User: An exposed phenylalanine, held up on a loop between a proline and a glycine, looks like the natural handle on this target, a lipocalin-like protein from Bacteroidota. The binder is a 66-residue helical minibinder. Here are both chains.
Target sequence: MKILPFVLVLFLFVSCHSKNDITGNWMMHQVLQSGQDVTADHNPHGDRYIIFKADSTFESGGQPFGKNTGKYSYNATEGTLFLDSDTGPEDNSHWKVTLTKDTMHWQGYGSDWADAFEIINVRE
Starting binder: PEEFREFMIEIFQGLLSVLSEIMDLDDDDPSLSEEERKEVRAAKALARRLYREFMRLLMLLQQAAQ

Modelled complex:
């Protein structure tokens, strides 16, 4: 009986239809603070990045803020992202996310240090 | 007065550089003990908080020059 080929094909279909997420490598293109472009202060070398992995972990880096790792939670229906930093809750952040083809817009909320910030990330 | 402001700007920029080096420490280094990893992570979190505070102060100080 050839049930195994059908199950394998079905498994591939499920994998294909799960591509609607934020996983991958993203470069920080622009930072706004209360509508003012502050990219030169937050990404002076153009090297800040964030990587979202399929195991629900993230890595970010680049100067000046250096490497940060942790877990993330992304809700595509609500457009919400939570970054749970390995360095502790003071480095945690919440973002409203708008995802287009190769651009991800973040609007901070829920904390004083993040909620004035808007970040435009571009897929690498 | 202008020389003092320029001196303070240089001091803050040096502080920000030191904090950036702390934030770049590798807390995932496998040679770290669990206690050392916890200490590095705490230092990085503190450095990030201070960096944000001093960056804001530096921007205000530079705006006052105008």
């Amino acid at each position: 009986m050839k049930i195994l080929p059908f199950v394998l094909v079905l498994f591939l279909f499920v994998s294909c239809h799960s591509k609607n997420d934020i996983t991958g490598n993203w470069m920080m293109h622009q930072v706004l603070q209360s509508g003012q472009d502050v990219t030169a202060d937050h990404n002076p070398h153009g090297d800040r990045y964030i990587i979202f992995k399929a195991d629900s972990t993230f890595e970010s880096g680049g100067q000046p803020f250096g490497k940060n790792t942790g877990k993330y939670s992304y809700n595509a229906t609500e457009g919400t992202l939570f970054l749970d930093s390995d360095t502790g809750p003071e480095d945690n952040s919440h973002w409203k996310v708008t995802l287009t083809k190769d651009t991800m817009h973040w609007q901070g909320y829920g904390s004083d240090w993040a909620d004035a910030f808007e970040i435009i990330n571009v897929r690498e | 007065p202008e020389e003092f402001r320029e001196f303070m700007i240089e001091i803050f920029q040096g502080l920000l550089s030191v904090l950036s080096e702390i934030m770049d420490l590798d807390d995932d280094d496998p040679s770290l003990s669990e206690e050392e990893r916890k200490e590095v992570r705490a230092a990085k979190a503190l450095a990030r908080r201070l960096y944000r505070e001093f960056m804001r102060l530096l921007m205000l100080l530079q705006q006052a020059a105008q």
What does the starting binder do with that phenylalanine?

Expert: It is the target's Phe65, and the binder's Met23 and Tyr51 pack against it. Nearby, binder Lys44 and Arg48 hydrogen-bond to the loop's backbone, while Arg41, Arg48 and Arg49 pair with target acids Asp86, Asp91 and Glu90. All of this is computed: the structures and the verdicts on binding are predictions, with no experiment behind them. The starting binder is the first baseline.

User: Take Ser20Asn/Asp26Tyr/Arg52Lys. Ser20 is on helix 1, Asp26 in the loop between the helices, Arg52 on helix 2. Is this variant worth synthesizing if my goal is tighter binding?

Expert: No, it is predicted to bind much worse, so the baseline stays. Asn20 keeps the hydrogen bond to the backbone of target Pro64 and reaches Phe65 and Gly66. However, Arg52 packs on Trp113, whereas Lys52 only grazes Glu90 and Asp91, and Tyr26 finds no lasting partner. The whole pose shifts, and Met23 loses Phe65. The shorter reach of Lys52 may contribute, but the three edits can't be separated.

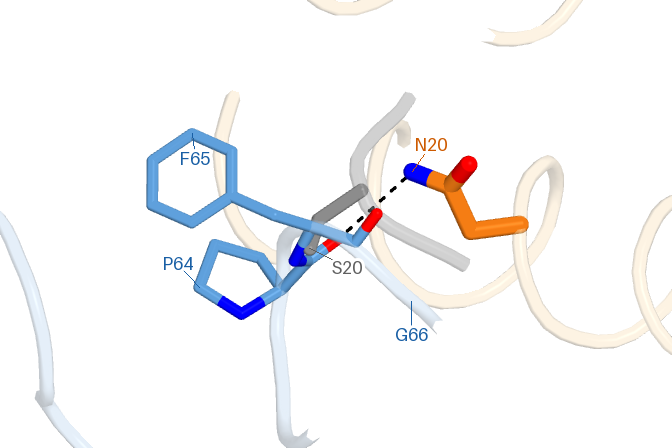
Close-up of Ser20Asn, old side chain gray and new one orange, with target residues Pro64, Phe65 and Gly66 in blue. Dashes in these pictures mark polar contacts in a single prediction; a bond that most other predictions lack is treated as absent in the text.

User: Does Asp26Asn/Arg48Ala weaken or strengthen the association with the target? Arg48 is in the middle of helix 2.

Expert: It weakens it greatly, by prediction, and the baseline stands. Arg48 hydrogen-bonds to the backbone of Phe65 and Lys67 and to Thr87, packs on Asn68 and forms a salt bridge with Asp91. Alanine can do none of the polar work, which probably matters here. Asp26 merely brushes Lys67. The model settles on no reliable docking for the variant, so there are no new contacts to read.

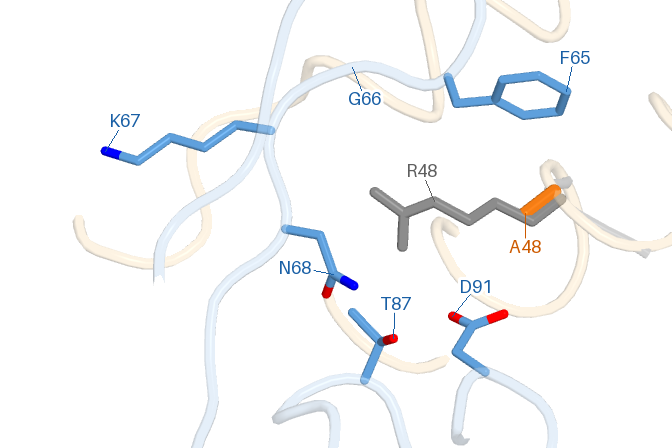
Close-up of Arg48Ala, with target residues including Phe65, Lys67, Thr87 and Asp91.

User: For my report, a short answer please: what is the expected effect of Asp24Asn/Asp28Gly/Lys44Ser on binding? Asp24 ends helix 1, Asp28 is in the loop, and Lys44 is on helix 2.

Expert: It is expected to diminish binding severely; the baseline is unchanged. Lys44 hydrogen-bonds to the backbone of Lys67, a reach that short serine probably lacks. Asp24 and Asp28 make only glancing contacts, with Gly66 and Lys67 and with Thr69. Docking is again unresolved, and the edits can't be ranked against each other.

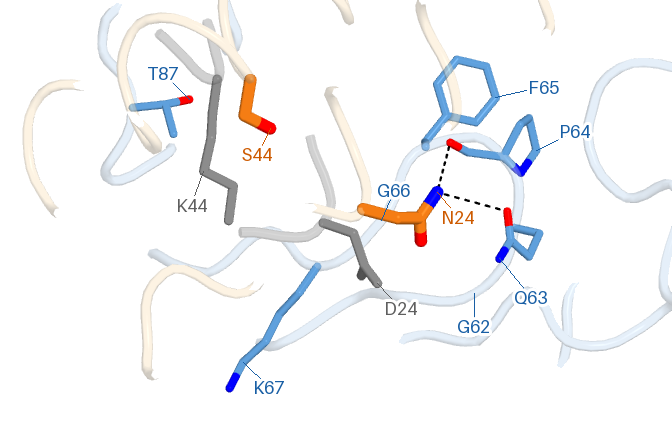
Close-up of Asp24Asn and Lys44Ser, with target residues including Gly66, Lys67 and Thr87.

User: Would you synthesize Met23Val/Ala45Tyr for tighter binding? Met23 faces Phe65 from helix 1, and Ala45 faces Thr87 from helix 2.

Expert: No, the prediction is much worse binding, and the baseline holds. Valine offers Phe65 a smaller greasy surface, and tyrosine puts a bulky ring where a small alanine packs on Thr87. Crowding at 45 is a plausible cause, but no dependable pose emerges to confirm it.

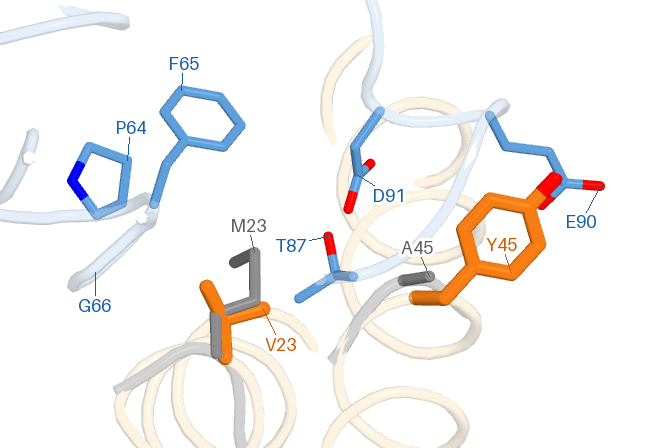
Close-up of Met23Val and Ala45Tyr, with target residues including Phe65, Thr87 and Glu90.

User: Does Asp27Ala/Met59Tyr weaken or strengthen the association? Asp27 is in the loop, Met59 near the end of helix 2.

Expert: It is predicted to weaken it, though less drastically, so the baseline remains. Tyr59 gains a hydrogen bond to target Gln36, where Met59 only skims Asp41. Ala27 gives up a faint touch on Thr69. These contacts don't explain the loss.

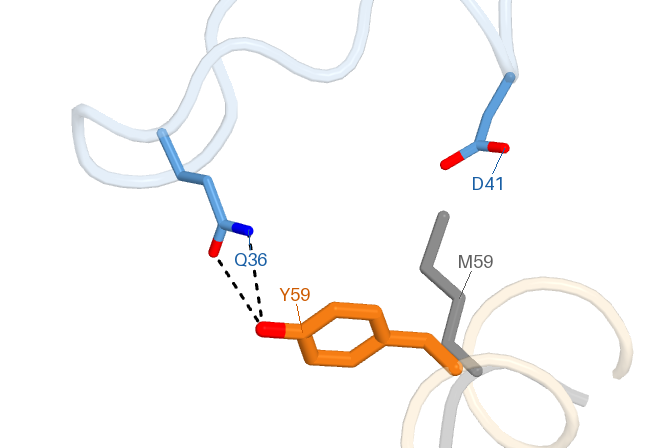
Close-up of Met59Tyr, with target residues Gln36 and Asp41.

User: What is the expected effect of Met23Ser/Tyr51Thr, in brief? Both positions touch Phe65, and Tyr51 touches Pro64 too.

Expert: It is expected to enhance binding, and this variant becomes the baseline. Ser23 still packs on Phe65, and Thr51 on Pro64 and Phe65. Ser20 loses its hydrogen bond to Pro64, but Asp24 gains one to the backbone of Lys67, and Arg48 and Arg52 now pack on Phe65. Perhaps the smaller side chains leave the arginines room; the pair is untested singly.

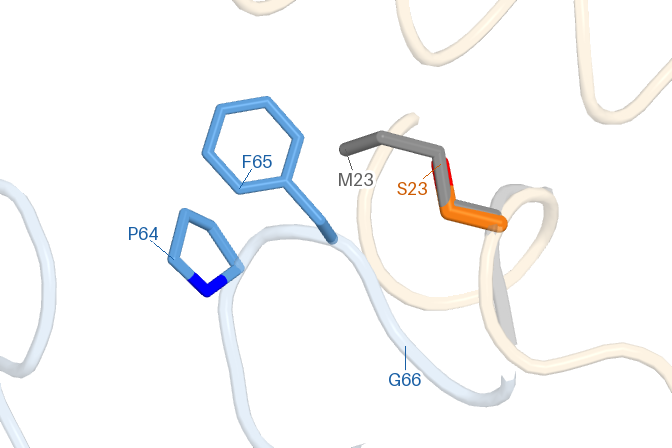
Close-up of Met23Ser, with target residues Pro64, Phe65 and Gly66.

User: On that baseline, is Arg41Lys/Ala45Met/Arg52Ala worth making for tighter binding? All three are on helix 2.

Expert: No, it is predicted to bind far worse and isn't carried forward. Arg41 packs on Asp86 and Thr87 and pairs with Asp86. Arg52 packs on Phe65 and Trp113 and pairs with Asp91, and alanine removes that charge. Ala45 lies lightly against Thr87 and Asp91. Losing Arg52's charge is a likely factor, but the variant has no trustworthy pose and the edits are confounded.

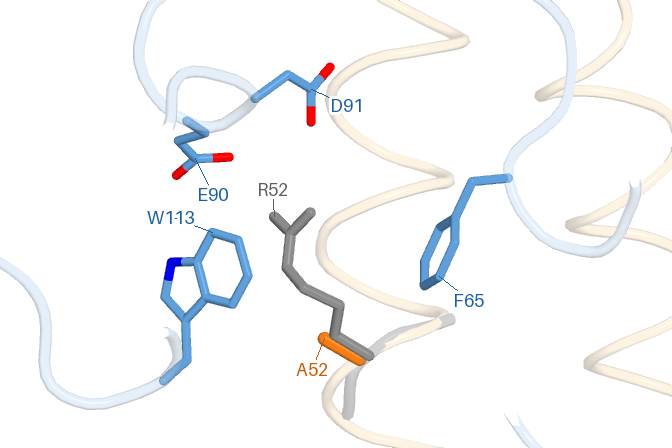
Close-up of Arg52Ala, with target residues Phe65, Glu90, Asp91 and Trp113.

User: Does Ala45Tyr/Arg48Asn weaken or strengthen the association?

Expert: It weakens it badly, according to the prediction, and the baseline stays. Arg48 now packs on Phe65, Asn68 and Asp91 besides its hydrogen bonds and salt bridge. Asparagine is polar but uncharged and shorter, so it can't replace the salt bridge. Tyr45 adds bulk again, and the model can't place the variant with any certainty.

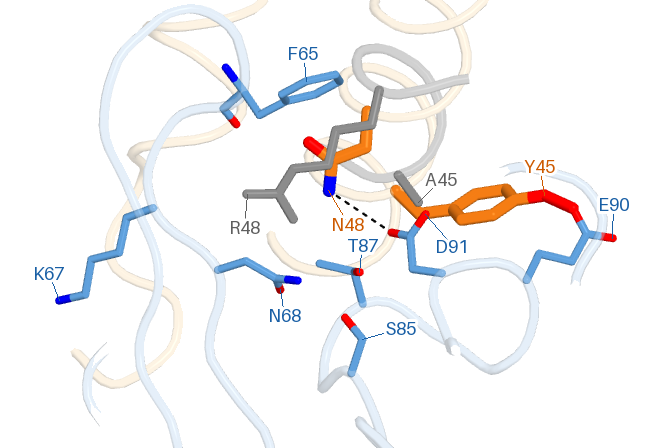
Close-up of Arg48Asn and Ala45Tyr, with target residues including Phe65, Asn68, Thr87 and Asp91.

User: And the expected effect of Asp26Lys/Arg48Tyr? Asp26 now forms a salt bridge with target Lys67.

Expert: Binding is expected to drop sharply, and the baseline is kept. Lys26 would set positive charge against Lys67, and Tyr48 has size but no charge for Asp91. Either could hurt; without a believable pose, their shares stay unknown.

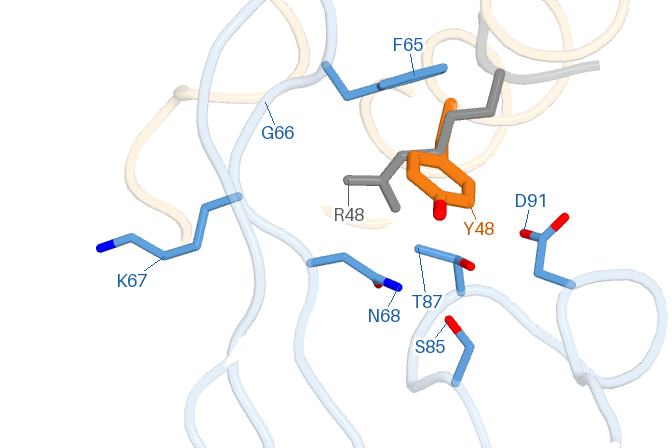
Close-up of Arg48Tyr, with target residues including Phe65, Lys67, Thr87 and Asp91.

User: Is Asp28Glu/Met55Thr a good candidate for tighter binding? Met55, on helix 2, packs on Asp41, His42 and Phe65.

Expert: Probably not; it is predicted to bind worse, and the baseline stands. Glu28 gains a hydrogen bond to Thr69 but still sits near the like charge of Asp86. Thr55 keeps only Asp41, and Asp26 loses its salt bridge with Lys67. The smaller, less greasy threonine probably covers too little here.

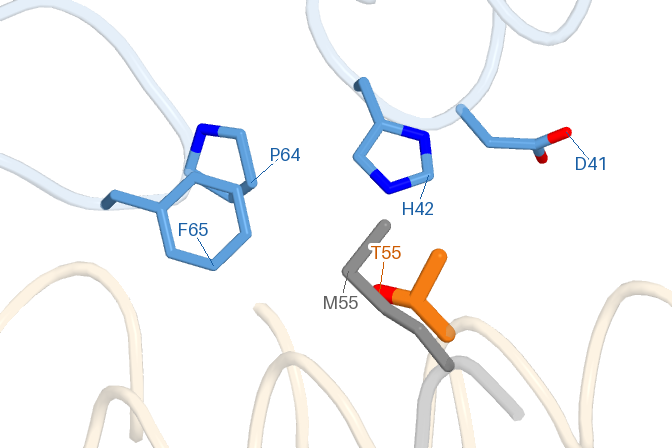
Close-up of Met55Thr, with target residues Asp41, His42, Pro64 and Phe65.

User: Does Ser20Phe/Arg56His weaken or strengthen the association? Ser20 packs on Pro64; Arg56, on helix 2, has no steady target contact.

Expert: It strengthens it, by prediction, and becomes the new baseline. Phe20 packs on Gln63, Pro64 and Gly66, a broader greasy contact that plausibly helps. His56 also lacks a steady contact, so the model shows no direct role for it.

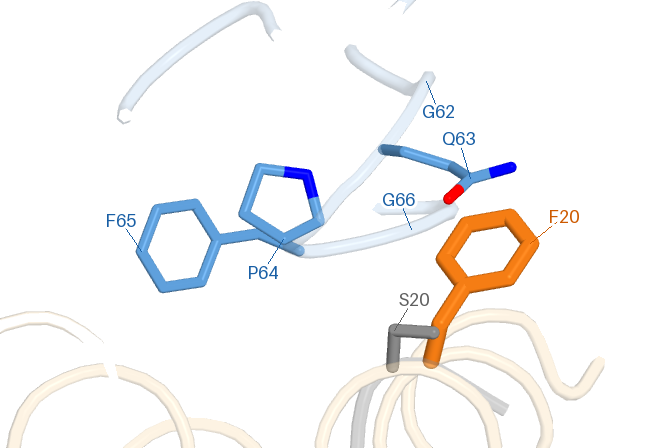
Close-up of Ser20Phe, with target residues including Gln63, Pro64 and Gly66.

User: In short, what should I expect from Lys44Ala/Met59Phe?

Expert: Expect much poorer binding; the baseline is retained. Ala44 loses the hydrogen bond to the backbone of Lys67 and the packing on Thr87. Phe59 gains Gln33, Gln36 and Val38, yet the prediction still falls. Asp26's salt bridge with Lys67 goes too. Losing Lys44's polar anchor is a reasonable suspect, though Phe59 isn't cleared.

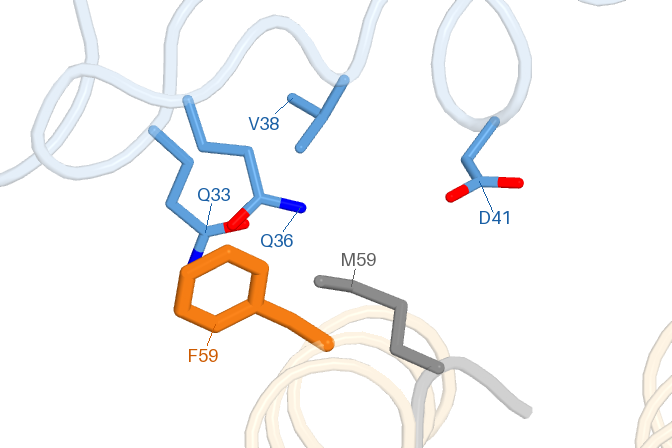
Close-up of Met59Phe, with target residues Gln33, Gln36, Val38 and Asp41.

User: Should I synthesize Phe20Met/Ala45Ile if I want tighter binding?

Expert: No, it is predicted to bind far worse, and the baseline stays. Met20 keeps Gln63 and Pro64 but loses Gly66. Ile45 packs on Thr87 and Glu90, while Arg41 loses its salt bridge with Asp86 and Arg48 its packing on Asn68. The larger Ile45 may disturb the neighboring arginines, but Met20 could share the blame.

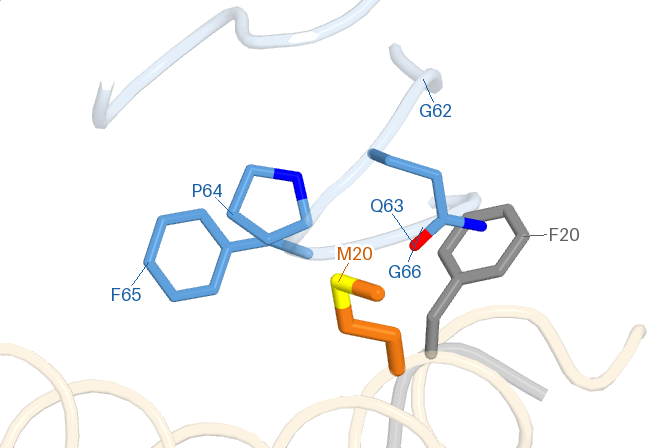
Close-up of Phe20Met, with target residues including Gln63, Pro64 and Gly66.

User: Does Phe12Leu/Met55Leu weaken or strengthen the association? Phe12, on helix 1, has no steady target contact.

Expert: It is predicted to strengthen it, and it becomes the baseline. Leu55 stays greasy, packing on Asp41, His42 and Phe65, though no longer on Pro64. Arg48 adds a hydrogen bond to Asn68, Leu58 packs on Asp41 and Met59 on Gln33. Leu12 still has no steady contact, and the gain can't be assigned to either edit.

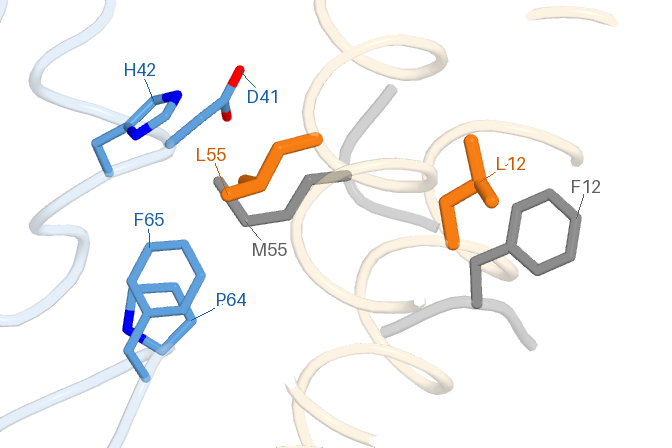
Close-up of Met55Leu and Phe12Leu, with target residues Asp41, His42, Pro64 and Phe65.

User: What is the expected effect of Ser23Met/Asp24Asn?

Expert: Essentially none is expected, so the baseline isn't replaced. Met23 packs on Pro64 as well as Phe65. Asn24 swaps its hydrogen bond to the backbone of Lys67 for one to Gln63, and Asp26 loses its salt bridge with Lys67. Gains and losses may roughly cancel.

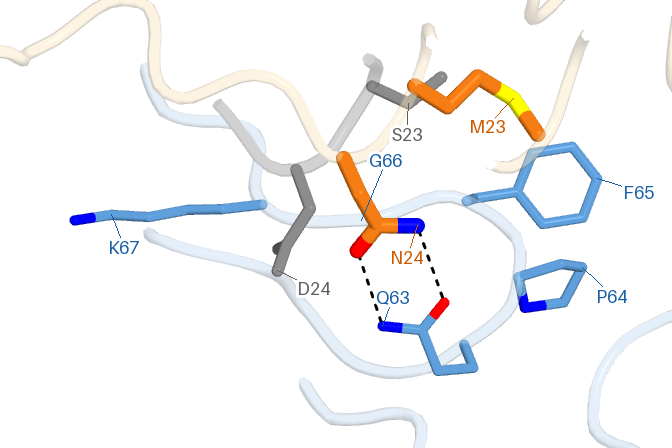
Close-up of Ser23Met and Asp24Asn, with target residues including Gln63, Phe65 and Lys67.

User: Is Leu16Ile/Leu58Ile/Gln62Arg worth synthesizing for tighter binding? Leu16 is on helix 1; the other two are late on helix 2.

Expert: Yes, likely; it is predicted to bind better and becomes the baseline. Arg62 forms a salt bridge with Asp41, which Gln62 only brushes, and opposite charges suit each other. Ile16 now packs on Pro64, while Ile58 makes less of Asp41 than Leu58. The salt bridge is an appealing explanation, not an isolated one.

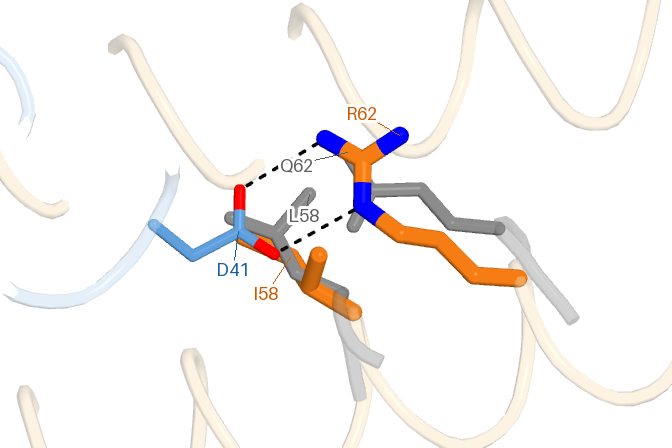
Close-up of Gln62Arg and Leu58Ile, with target residue Asp41.

User: Does Lys44His/Gln63Ser weaken or strengthen the association? Binder Gln63 grazes target Gln36.

Expert: It weakens it greatly, by prediction, and the baseline stays. His44 still packs on Thr87 but loses the hydrogen bond to the backbone of Lys67. Ser63 gains one to Gln36, which doesn't rescue the variant. Histidine's shorter reach probably matters.

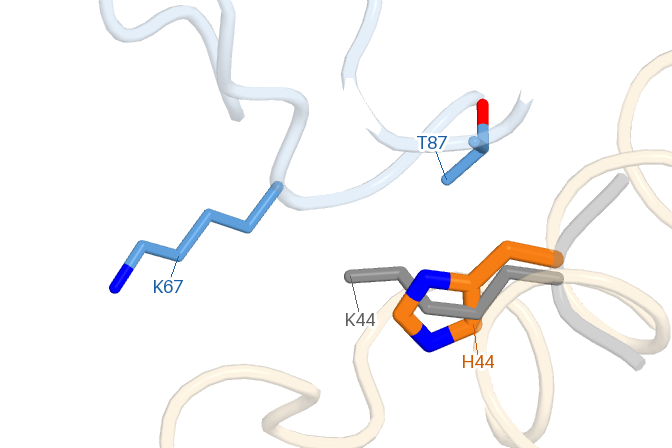
Close-up of Lys44His, with target residues Lys67 and Thr87.

User: Which design is the overall best, then?

Expert: The one carrying Leu16Ile/Leu58Ile/Gln62Arg on top of the earlier accepted edits, predicted to bind far better than the starting binder.
Final binder: PEEFREFMIEILQGLISVLFEISDLDDDDPSLSEEERKEVRAAKALARRLTREFLHLIMLLRQAAQ

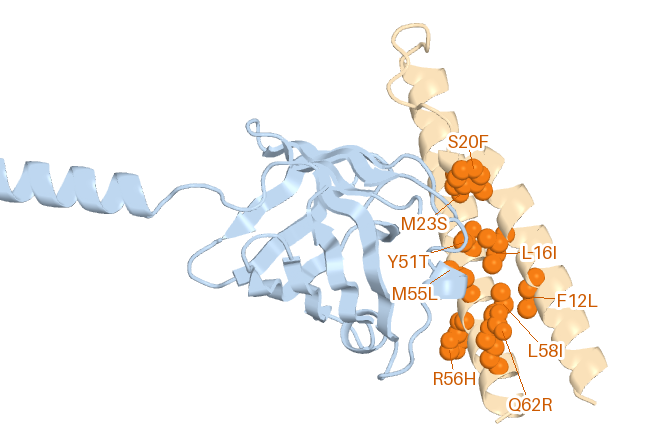
The whole final complex, target pale blue and binder pale orange, with side chains that differ from the start as orange spheres.

User: What does this target want from a binder?

Expert: The predictions favor a long, positively charged side chain at two central positions. Arg48 serves the 65–68 loop, Thr87 and Asp91 together, and Ala, Asn and Tyr all fail there. Lys44 holds the backbone of Lys67, and Ser, Ala and His all fail. Every one of those variants carries other edits, so the pattern is strong but not proof. Arg41, Arg49, Arg52 and Arg62 suit the acids Asp86, Glu90, Asp91 and Asp41.

Around Pro64 and Phe65, the predictions favor a broad greasy residue at 20, with Phe the best seen, and Leu or Met rather than Thr at 55. Small residues work at 51, while 23 seems to accept either Ser or Met.

Keep 45 small: Tyr, Met and Ile appear only in variants predicted to be much worse. Be wary of aromatics at 59, where new contacts bring no predicted gain, and of positive charge at 26, facing Lys67. Asp27 and Asp28 remain close to the like charge of Asp86, and these variants don't show how best to relieve that.